# Fitting a two-helix minibinder to a Streptomyces tail assembly chaperone

A surface that mixes greasy side chains, glycines and charged groups poses an awkward chemical problem. A binder has to cover the nonpolar patches and lie close to the backbone where glycine leaves it exposed, all without burying a charge that has no partner. The largely helical site explored here, on a Streptomyces tail assembly chaperone, was such a surface.

Target sequence: MATVVSTADYTQKIAEDIPARIGSVSMTARCPKDVVWNELAKRHEAGDTSGSESMLMYLSAAIFGTDNGEKIRAMLDDPDNREVTYTSLGGVIGYLVEKWGPEAQAHFEALQAGTGNRQARRLAAKKTTAKKTAAKQVPRKRAAASRR

The starting binder was an 80-residue design with two helices: QSKKEELQKELKKEKKRFWRAFEKLIIAFIELFRIRQRRRDGGEEDDEEEKRLEKKFKKYWKDFKKASRKLQKAELKYFQ

Predicted complex (target, then binder):
Amino acid sequence: MATVVSTADYTQKIAEDIPARIGSVSMTARCPKDVVWNELAKRHEAGDTSGSESMLMYLSAAIFGTDNGEKIRAMLDDPDNREVTYTSLGGVIGYLVEKWGPEAQAHFEALQAGTGNRQARRLAAKKTTAKKTAAKQVPRKRAAASRR
Amino acid sequence: QSKKEELQKELKKEKKRFWRAFEKLIIAFIELFRIRQRRRDGGEEDDEEEKRLEKKFKKYWKDFKKASRKLQKAELKYFQ
Repeated sequence: MATVVSTADYTQKIAEDIPARIGSVSMTARCPKDVVWNELAKRHEAGDTSGSESMLMYLSAAIFGTDNGEKIRAMLDDPDNREVTYTSLGGVIGYLVEKWGPEAQAHFEALQAGTGNRQARRLAAKKTTAKKTAAKQVPRKRAAASRR
Repeated sequence: QSKKEELQKELKKEKKRFWRAFEKLIIAFIELFRIRQRRRDGGEEDDEEEKRLEKKFKKYWKDFKKASRKLQKAELKYFQ
């Protein structure tokens, strides 16, 4: 039997899927592909993405899938559904974005770590510690408190 | 009821702050995602800019959490 070569064999996950519940519906949150983030960046640079609600709905469909995006729309539009609001959905998506930030960085660093990776990681950790110590010594000043 | 009007005013204010914090967080994530993607694709590395964007993203996440807690408190007060 011939082996079928597949793009699946060469695909790495950017971040872990996260189980979520939006209202009464259980969903799987998947970190969007780069095409989604590039589109949002394009809209932001063009000044088109002025409304956070538009960004939220686009992300919802990208994260949970088109069918679940339609269910979320229906829950948002339901006047009897007091739990699912743009604010609570925004909270969930903000949480997801925060969770995926460190995982995406860890994934990228692993791909780059073809040589000398253990020493580079240890040096990076030392840099982070030194930076926190230096920042602690310089408190915010009120030098410009009384301007005109 | 004048107390209810004060609570509604506070709720509206905290909701606006929440949306601003959300937008800042998403934009900061996008900036960080794009610089990391550029690096993966073999473009020029800019370690100092990436570190700056990481610090910015972490700060906005803290601000977003704070805004979320304040909004939740305002909602609880309004609905008793």

Every structure and every effect on binding below is a computed, presumably reasonable guess, and none was measured. Each round applied one or more edits to the template, meaning the best design so far, and compared the variant with it. Edited residues always belong to the binder.

## Round 1: I30→F

With I30→F in place, the binder was predicted to bind the target worse. In the template, I30 on the first helix rested against the target's L40 and A41. Phenylalanine is just as greasy but longer and flatter, and may not have fitted there. The variant could not be placed reliably on the target, so that remained an inference, and the starting design stayed as the template.

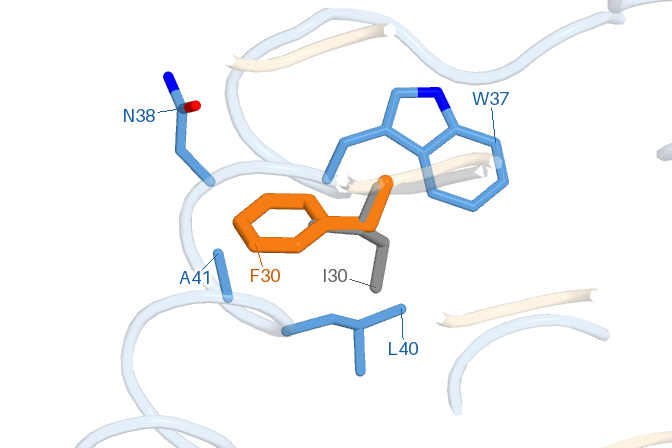
I30→F, overlaid on the template's pose near target W37, N38, L40 and A41, with the old side chain gray, the new one orange and target residues blue. In every panel, a dashed line is a polar contact in that particular model; a bond that most other predictions lack is treated as absent in the text.

## Round 2: W19→V/F22→S/E75→S

In predicted binding, the W19→V/F22→S/E75→S variant was impaired. W19 had covered the target's S52, L56 and Y86, and F22 had covered L56, G90, I93 and G94, while E75 only grazed T87. Losing two large rings probably left nonpolar surface uncovered, although no dependable pose emerged and the edits could not be judged separately.

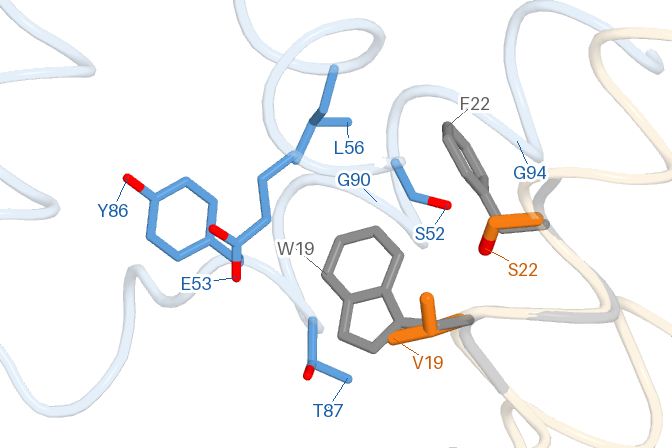
W19→V and F22→S, overlaid on the template's pose near target S52, L56, Y86 and G90.

## Round 3: F33→A/F64→H

According to the prediction, F33→A/F64→H made the binder worse at holding the target. F33 had leaned on the target's D34 and W37, and F64, on the second helix, had lain over G91 and G94. Alanine gives up a ring, and histidine makes one smaller and more polar. Either might have hurt, but the variant's placement was too uncertain to tell.

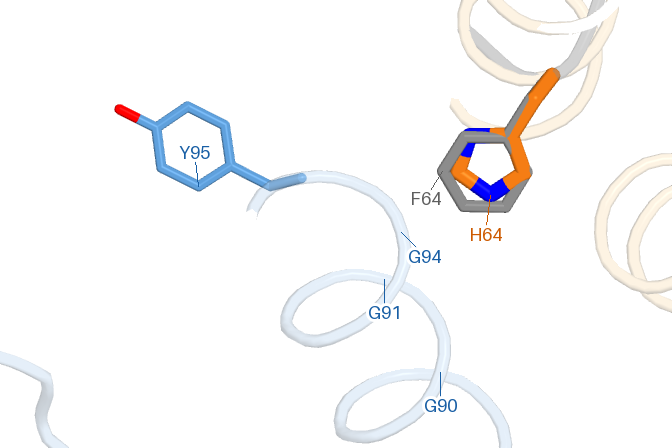
F64→H, overlaid on the template's pose beside target G90, G91, G94 and Y95.

## Round 4: I26→M/R34→W/E54→H

Modelled binding by the I26→M/R34→W/E54→H variant trailed that of the template. I26 had nestled among the target's M55, L59 and V97. R34 had touched A41 and formed a salt bridge with target E45, and E54 had hydrogen-bonded to Q105. The edits changed a nonpolar side chain's shape and removed two charges at once, and with no trustworthy pose the cause stayed open.

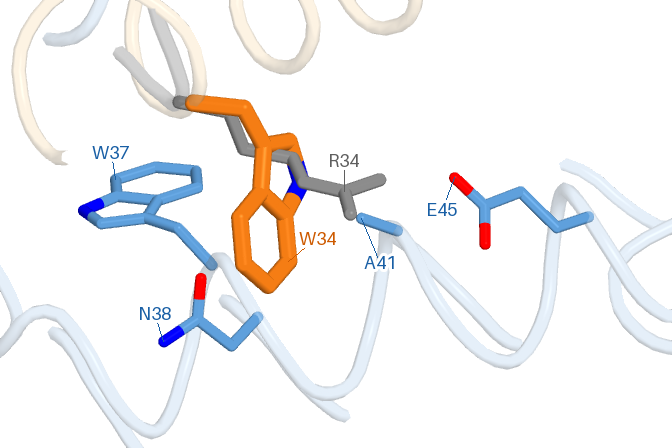
R34→W, overlaid on the template's pose near target W37, N38, A41 and E45.

## Round 5: F22→I

Carrying F22→I alone, the binder was expected to bind worse. Isoleucine kept the position nonpolar, so greasiness by itself seemed insufficient. The flat ring of F22 presumably spanned the target's L56, G90, I93 and G94 in a way that a shorter, branched side chain could not, though the new contacts were unresolved.

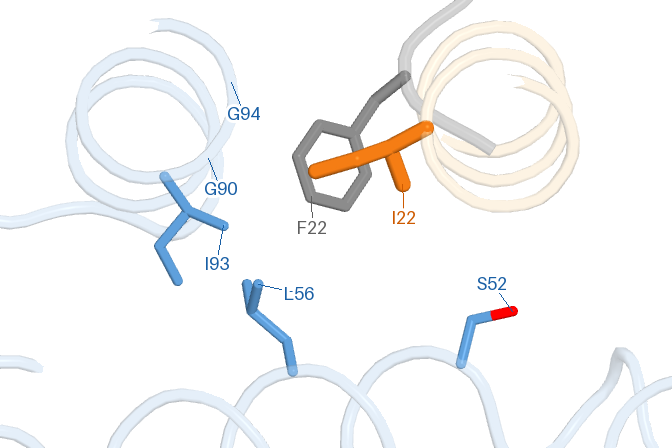
F22→I beside target S52, L56, G90, I93 and G94.

## Round 6: F18→W/R34→S

As far as predicted binding went, the F18→W/R34→S variant was essentially unchanged, and the template was kept. F18 had sat against the target's T87 and G90, where tryptophan offered a broader ring, while serine gave up the charge that had paired R34 with target E45. Both edits might have been neutral, or a gain might have cancelled a loss. No reliable pose was available to decide.

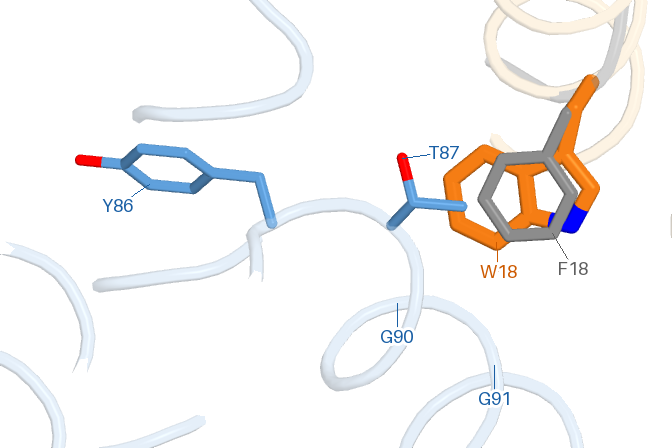
F18→W, overlaid on the template's pose near target Y86, T87, G90 and G91.

## Round 7: F18→L/F29→L

The prediction had F18→L/F29→L loosening the binder's hold on the target. F18 had covered the target's T87 and G90, and F29 had reached W37, V97 and G101. Both patches include a glycine, whose exposed backbone can suit a flat ring better than leucine's forked tip. That was a plausible reading only, since the edits came together and the pose was uncertain.

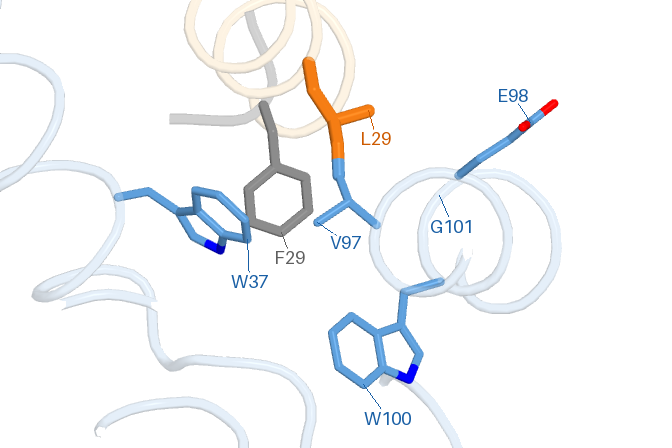
F29→L among target W37, V97, E98, W100 and G101.

## Round 8: E23→L/I30→P

Computed binding by the E23→L/I30→P variant fell short of the template's. E23 had only brushed the target's S52, whereas I30 had met L40 and A41. Proline lacks the backbone NH that a helix needs for hydrogen bonding, so it may have distorted the first helix. No firm pose was obtained, and the leucine's share was unknown.

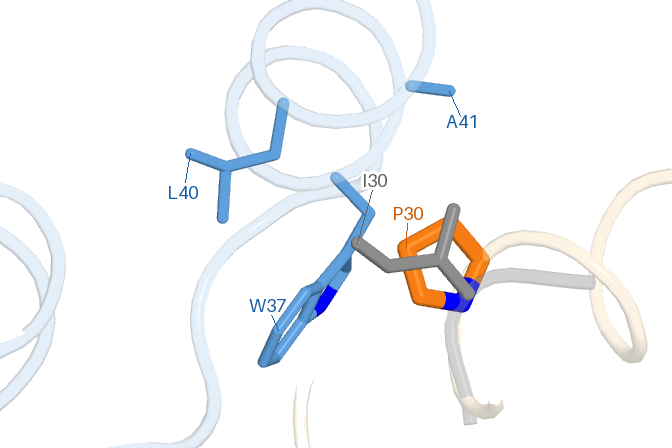
I30→P, overlaid on the template's pose near target W37, L40 and A41.

## Round 9: F18→S/R40→N

With F18→S/R40→N, the model suggested weaker binding. Serine removed the ring facing the target's T87 and G90. Asparagine shortened R40, which had lain against target F108, as arginine's long stem and flat head often do with aromatic rings. Both edits plausibly cost contact surface, but the variant's position on the target was unclear.

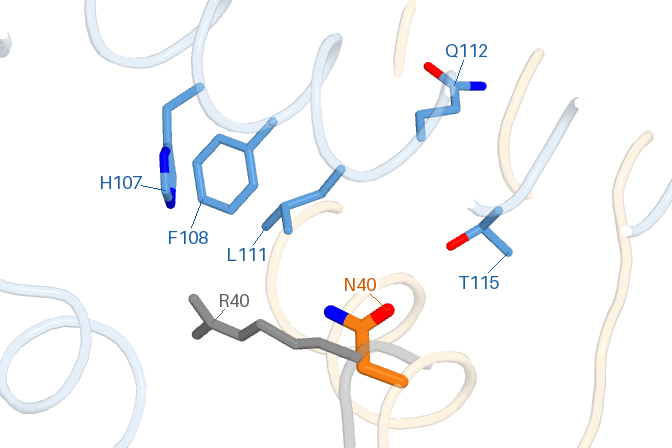
R40→N near target H107, F108, L111 and Q112.

## Round 10: I30→W/R40→M

Predicted binding was impaired in the I30→W/R40→M variant. Tryptophan put an even larger ring than that of round 1 where I30 had met the target's L40 and A41, and methionine took the charge from the residue beside target F108. Crowding at position 30 would fit both rounds, although an undetermined pose and the second edit left room for doubt.

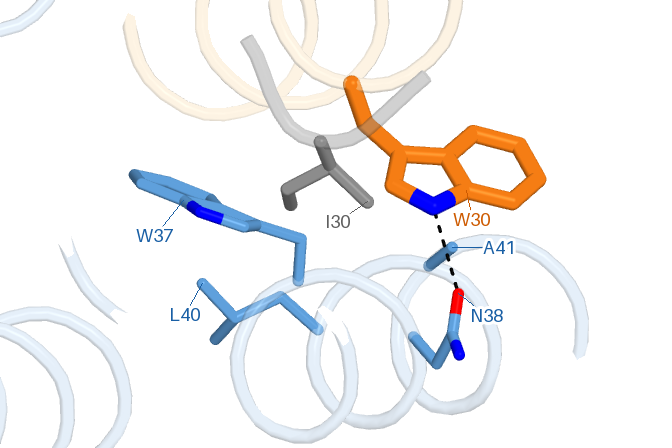
I30→W beside target W37, N38, L40 and A41.

## Round 11: F33→W/F64→I

By the prediction, F33→W/F64→I left the binder poorer at holding the target. The ring next to the target's D34 and W37 grew, and the ring over G91 and G94 became a branched chain. Again there was no credible pose. Together with round 3, this hinted that at least one of the two phenylalanines was hard to replace.

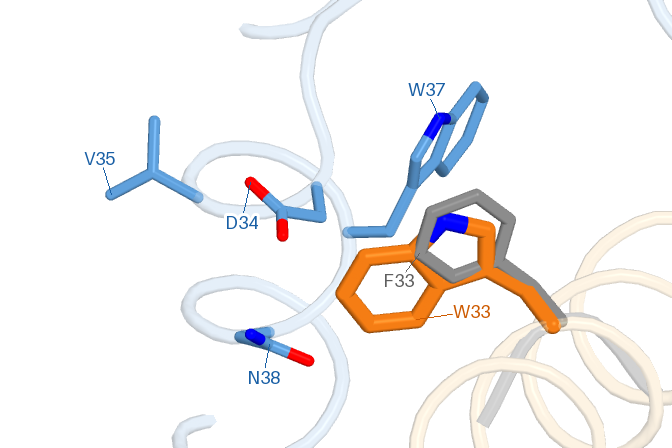
F33→W, overlaid on the template's pose near target D34, V35, W37 and N38.

## Round 12: R36→Q/L71→F

Modelled binding by the R36→Q/L71→F variant surpassed that of the template, and it became the new template. R36 had hydrogen-bonded to the target's Q105, whereas the shorter, neutral Q36 rested on P102. On the second helix, F71 kept leucine's contact with target T87 while offering a broader face.

The whole binder also shifted. Its F18 gained target Y86, F22 gained M55, and E23 formed a hydrogen bond with H44. In exchange, F18 and F22 left target G90, and R34 left A41. The benefit may have come from this reseating, and neither edit could be credited alone.

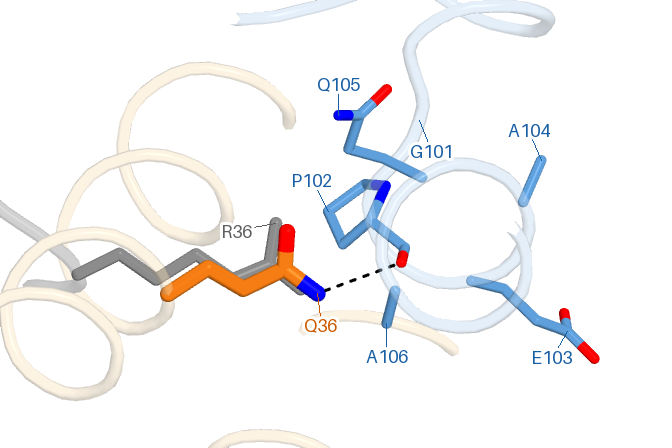
R36→Q near target G101, P102 and Q105.

## Round 13: W19→F/I27→M/Q37→K

With W19→F/I27→M/Q37→K in place, the binder was predicted to bind far better, and all three edits were carried forward. The smaller F19 kept the target's S52, E53 and Y86 but traded L56 for the loop residue G51. M27, longer and more flexible than isoleucine, held on to target H44 and reached A41. K37 lost glutamine's hydrogen bond to target D34 and found no lasting partner in this model.

The pose moved again. The binder's K15 met target Y86, F22 reached L59, and E23 switched a hydrogen bond from S52 to T49, while F64 left G91. A snugger fit along the first helix seemed a likely explanation, but no edit was isolated.

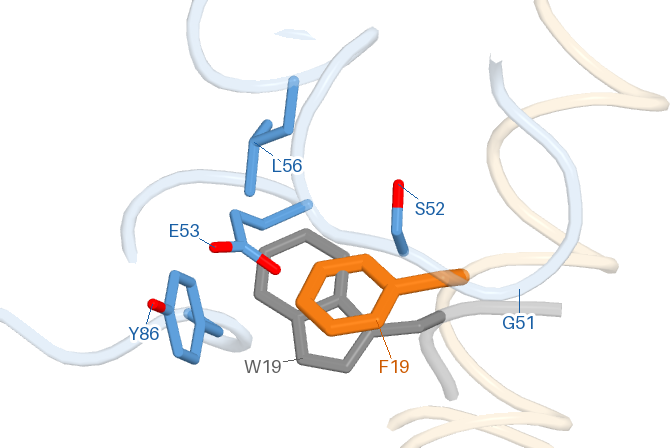
W19→F among target G51, S52, E53, L56 and Y86.

## Round 14: F18→W

In predicted binding, the F18→W variant was improved, and it took over as the template. F18 had touched the target's Y86 and T87. The larger indole kept both and extended to L56 and G90, probably covering more of the nonpolar patch. Farther along, the binder's L32 met target P102 and R40 hydrogen-bonded to Q105, although E50 came near the like-charged E109.

This gain followed from a single edit. The same edit had brought no net change in round 6, perhaps because R34→S offset it, or because the earlier template, which still had W19 on target L56, offered less room.

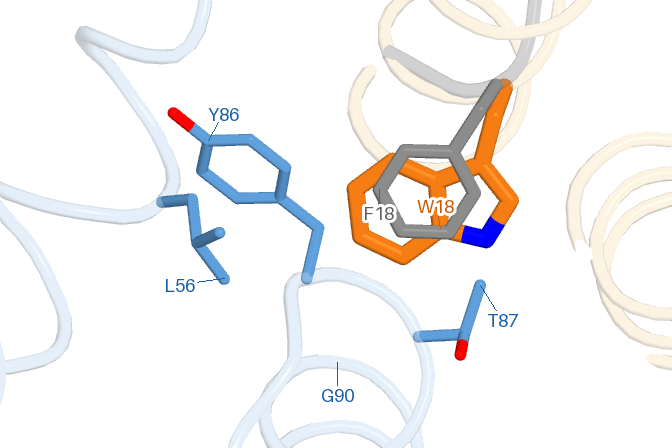
F18→W against target L56, Y86, T87 and G90.

## Round 15: E50→D

According to the prediction, E50→D weakened the binder's hold. E50, on the second helix, had sat close to the target's E109, and the shorter aspartate withdrew from that apparently repulsive pairing. However, the binder's R39 lost its salt bridge to E109, and R40 came away from target Q105. Glutamate may have helped position those arginines, or simply supported the helix better than aspartate.

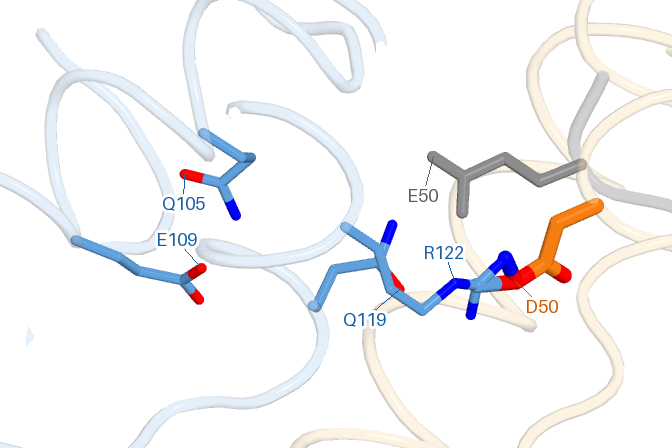
E50→D, shown with target Q105, E109, Q119 and R122.

## Round 16: S68→N

Computed binding by the S68→N variant lagged behind the template's. S68 had rested against the target's T87, and asparagine kept that contact while adding a hydrogen bond to the T87 backbone. Yet the binder's F22 lost target L59 and G90, and L32 lost P102. The bulkier side chain apparently bought a local bond at the cost of nonpolar packing elsewhere.

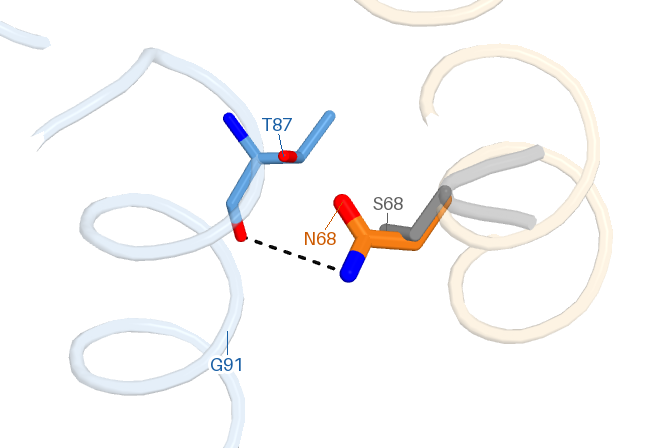
S68→N beside target T87 and G91.

## Round 17: D46→I/E50→N/E54→F

Once D46→I/E50→N/E54→F was introduced, the binder was expected to bind worse. Position 46, in the loop between the helices, had no stable contact before or after. N50 removed the like charge near the target's E109 but only skimmed Q105. E54 no longer had a steady partner in this template, and F54 merely grazed target P102 and Q105.

The binder's Q36 gained target F108, but L32 lost P102 and R40 lost Q105. Three acidic residues had been exchanged for side chains that buried little, seemingly a poor trade.

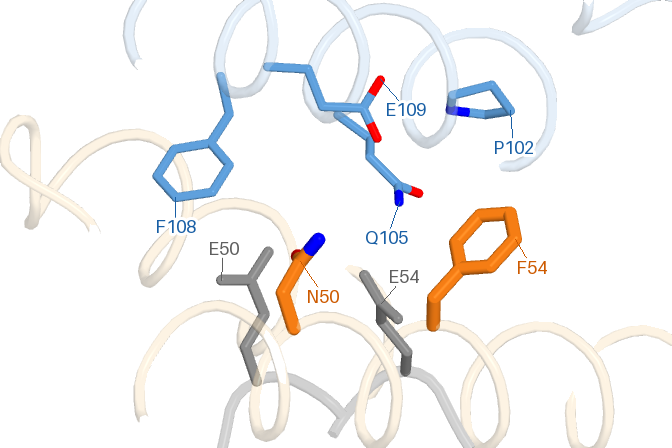
E50→N and E54→F near target P102, Q105, F108 and E109.

## Round 18: D46→I

On its own, D46→I gave a variant whose predicted binding was impaired. Neither side chain held steadily to the target, so direct contacts did not explain the result. The pose nevertheless shifted: the binder's F33 gained target A104 and F64 regained G91, while L32 lost P102, R39 its salt bridge to E109, and R40 its hydrogen bond to Q105. Aspartate may have shaped the loop beside those arginines, and this edit could have accounted for some of the loss in round 17.

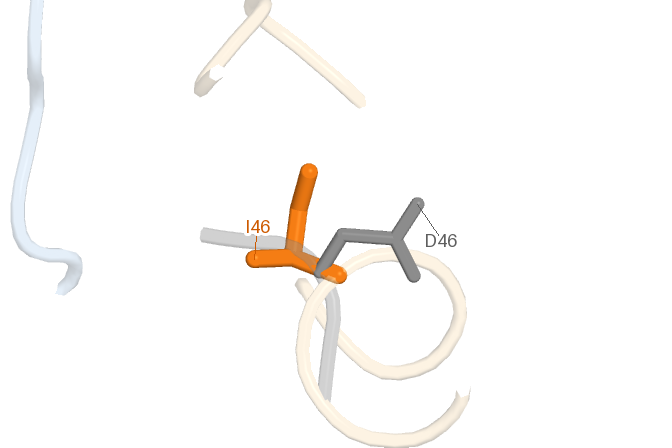
D46→I, with the old binder overlaid on the new pose and no target residue near enough to draw.

## Round 19: F22→S

The prediction for F22→S was a binder far worse at holding the target. In the template, F22 lay amid the target's M55, L56, L59, G90 and I93. A small, polar serine could hardly fill that space, and the variant no longer had a well-defined pose. With rounds 2 and 5, this pointed to the ring as a central anchor.

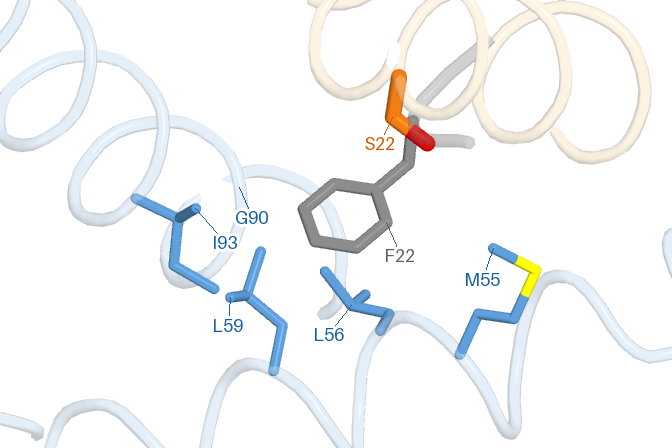
F22→S amid target M55, L56, L59, G90 and I93.

## The resulting design

The best design overall came from round 14 and carried F18→W/W19→F/I27→M/R36→Q/Q37→K/L71→F: QSKKEELQKELKKEKKRWFRAFEKLIMAFIELFRIQKRRRDGGEEDDEEEKRLEKKFKKYWKDFKKASRKFQKAELKYFQ

It was predicted to bind far better than the starting design, with a confidently modelled interface. In that model, the binder's K37 formed a salt bridge with target D34, and Q36 lay against Q105.

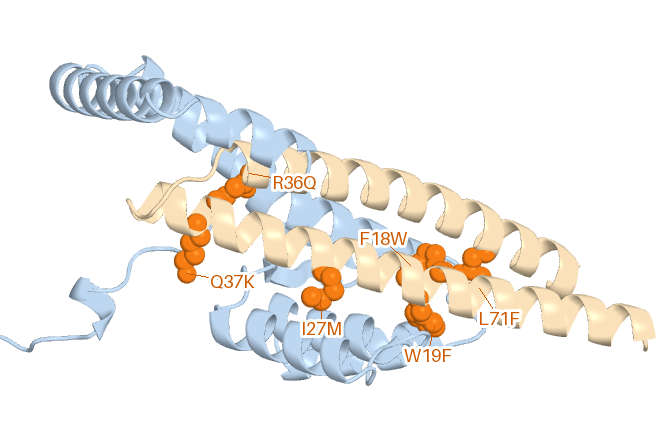
The whole final complex, with the target pale blue, the binder pale orange and the side chains that differ from the start as orange spheres.

## What this target wants from a binder

Above all, the predictions favored aromatic cover for the target's nonpolar patch around M55, L56, L59, Y86, G90 and I93. The clearest evidence was for phenylalanine at binder position 22, where isoleucine and serine both fared worse, and for tryptophan at 18 once its neighbors had changed. F19 and M27, like Q36, K37 and F71, arrived in favorable combinations and were not tested singly.

The rest of the modelled interface called for compact nonpolar residues at binder positions 26 and 30, and for rings at 29 and 33 against target W37. On the second helix, F57, W61 and F64 covered the target's stretch from G90 to P102. At the polar rim, the binder's E23 bonded to target H44 and T49, while R39 and R40 engaged E109, Q105 and F108.

The predictions argued against shrinking the ring at binder position 22, putting a ring or proline at 30, or enlarging S68 to asparagine. They also favored keeping D46 and E50, although one looked idle and the other repulsive. Adding a hydrogen bond or relieving a charge conflict did not pay in these models when contacts elsewhere were lost with it.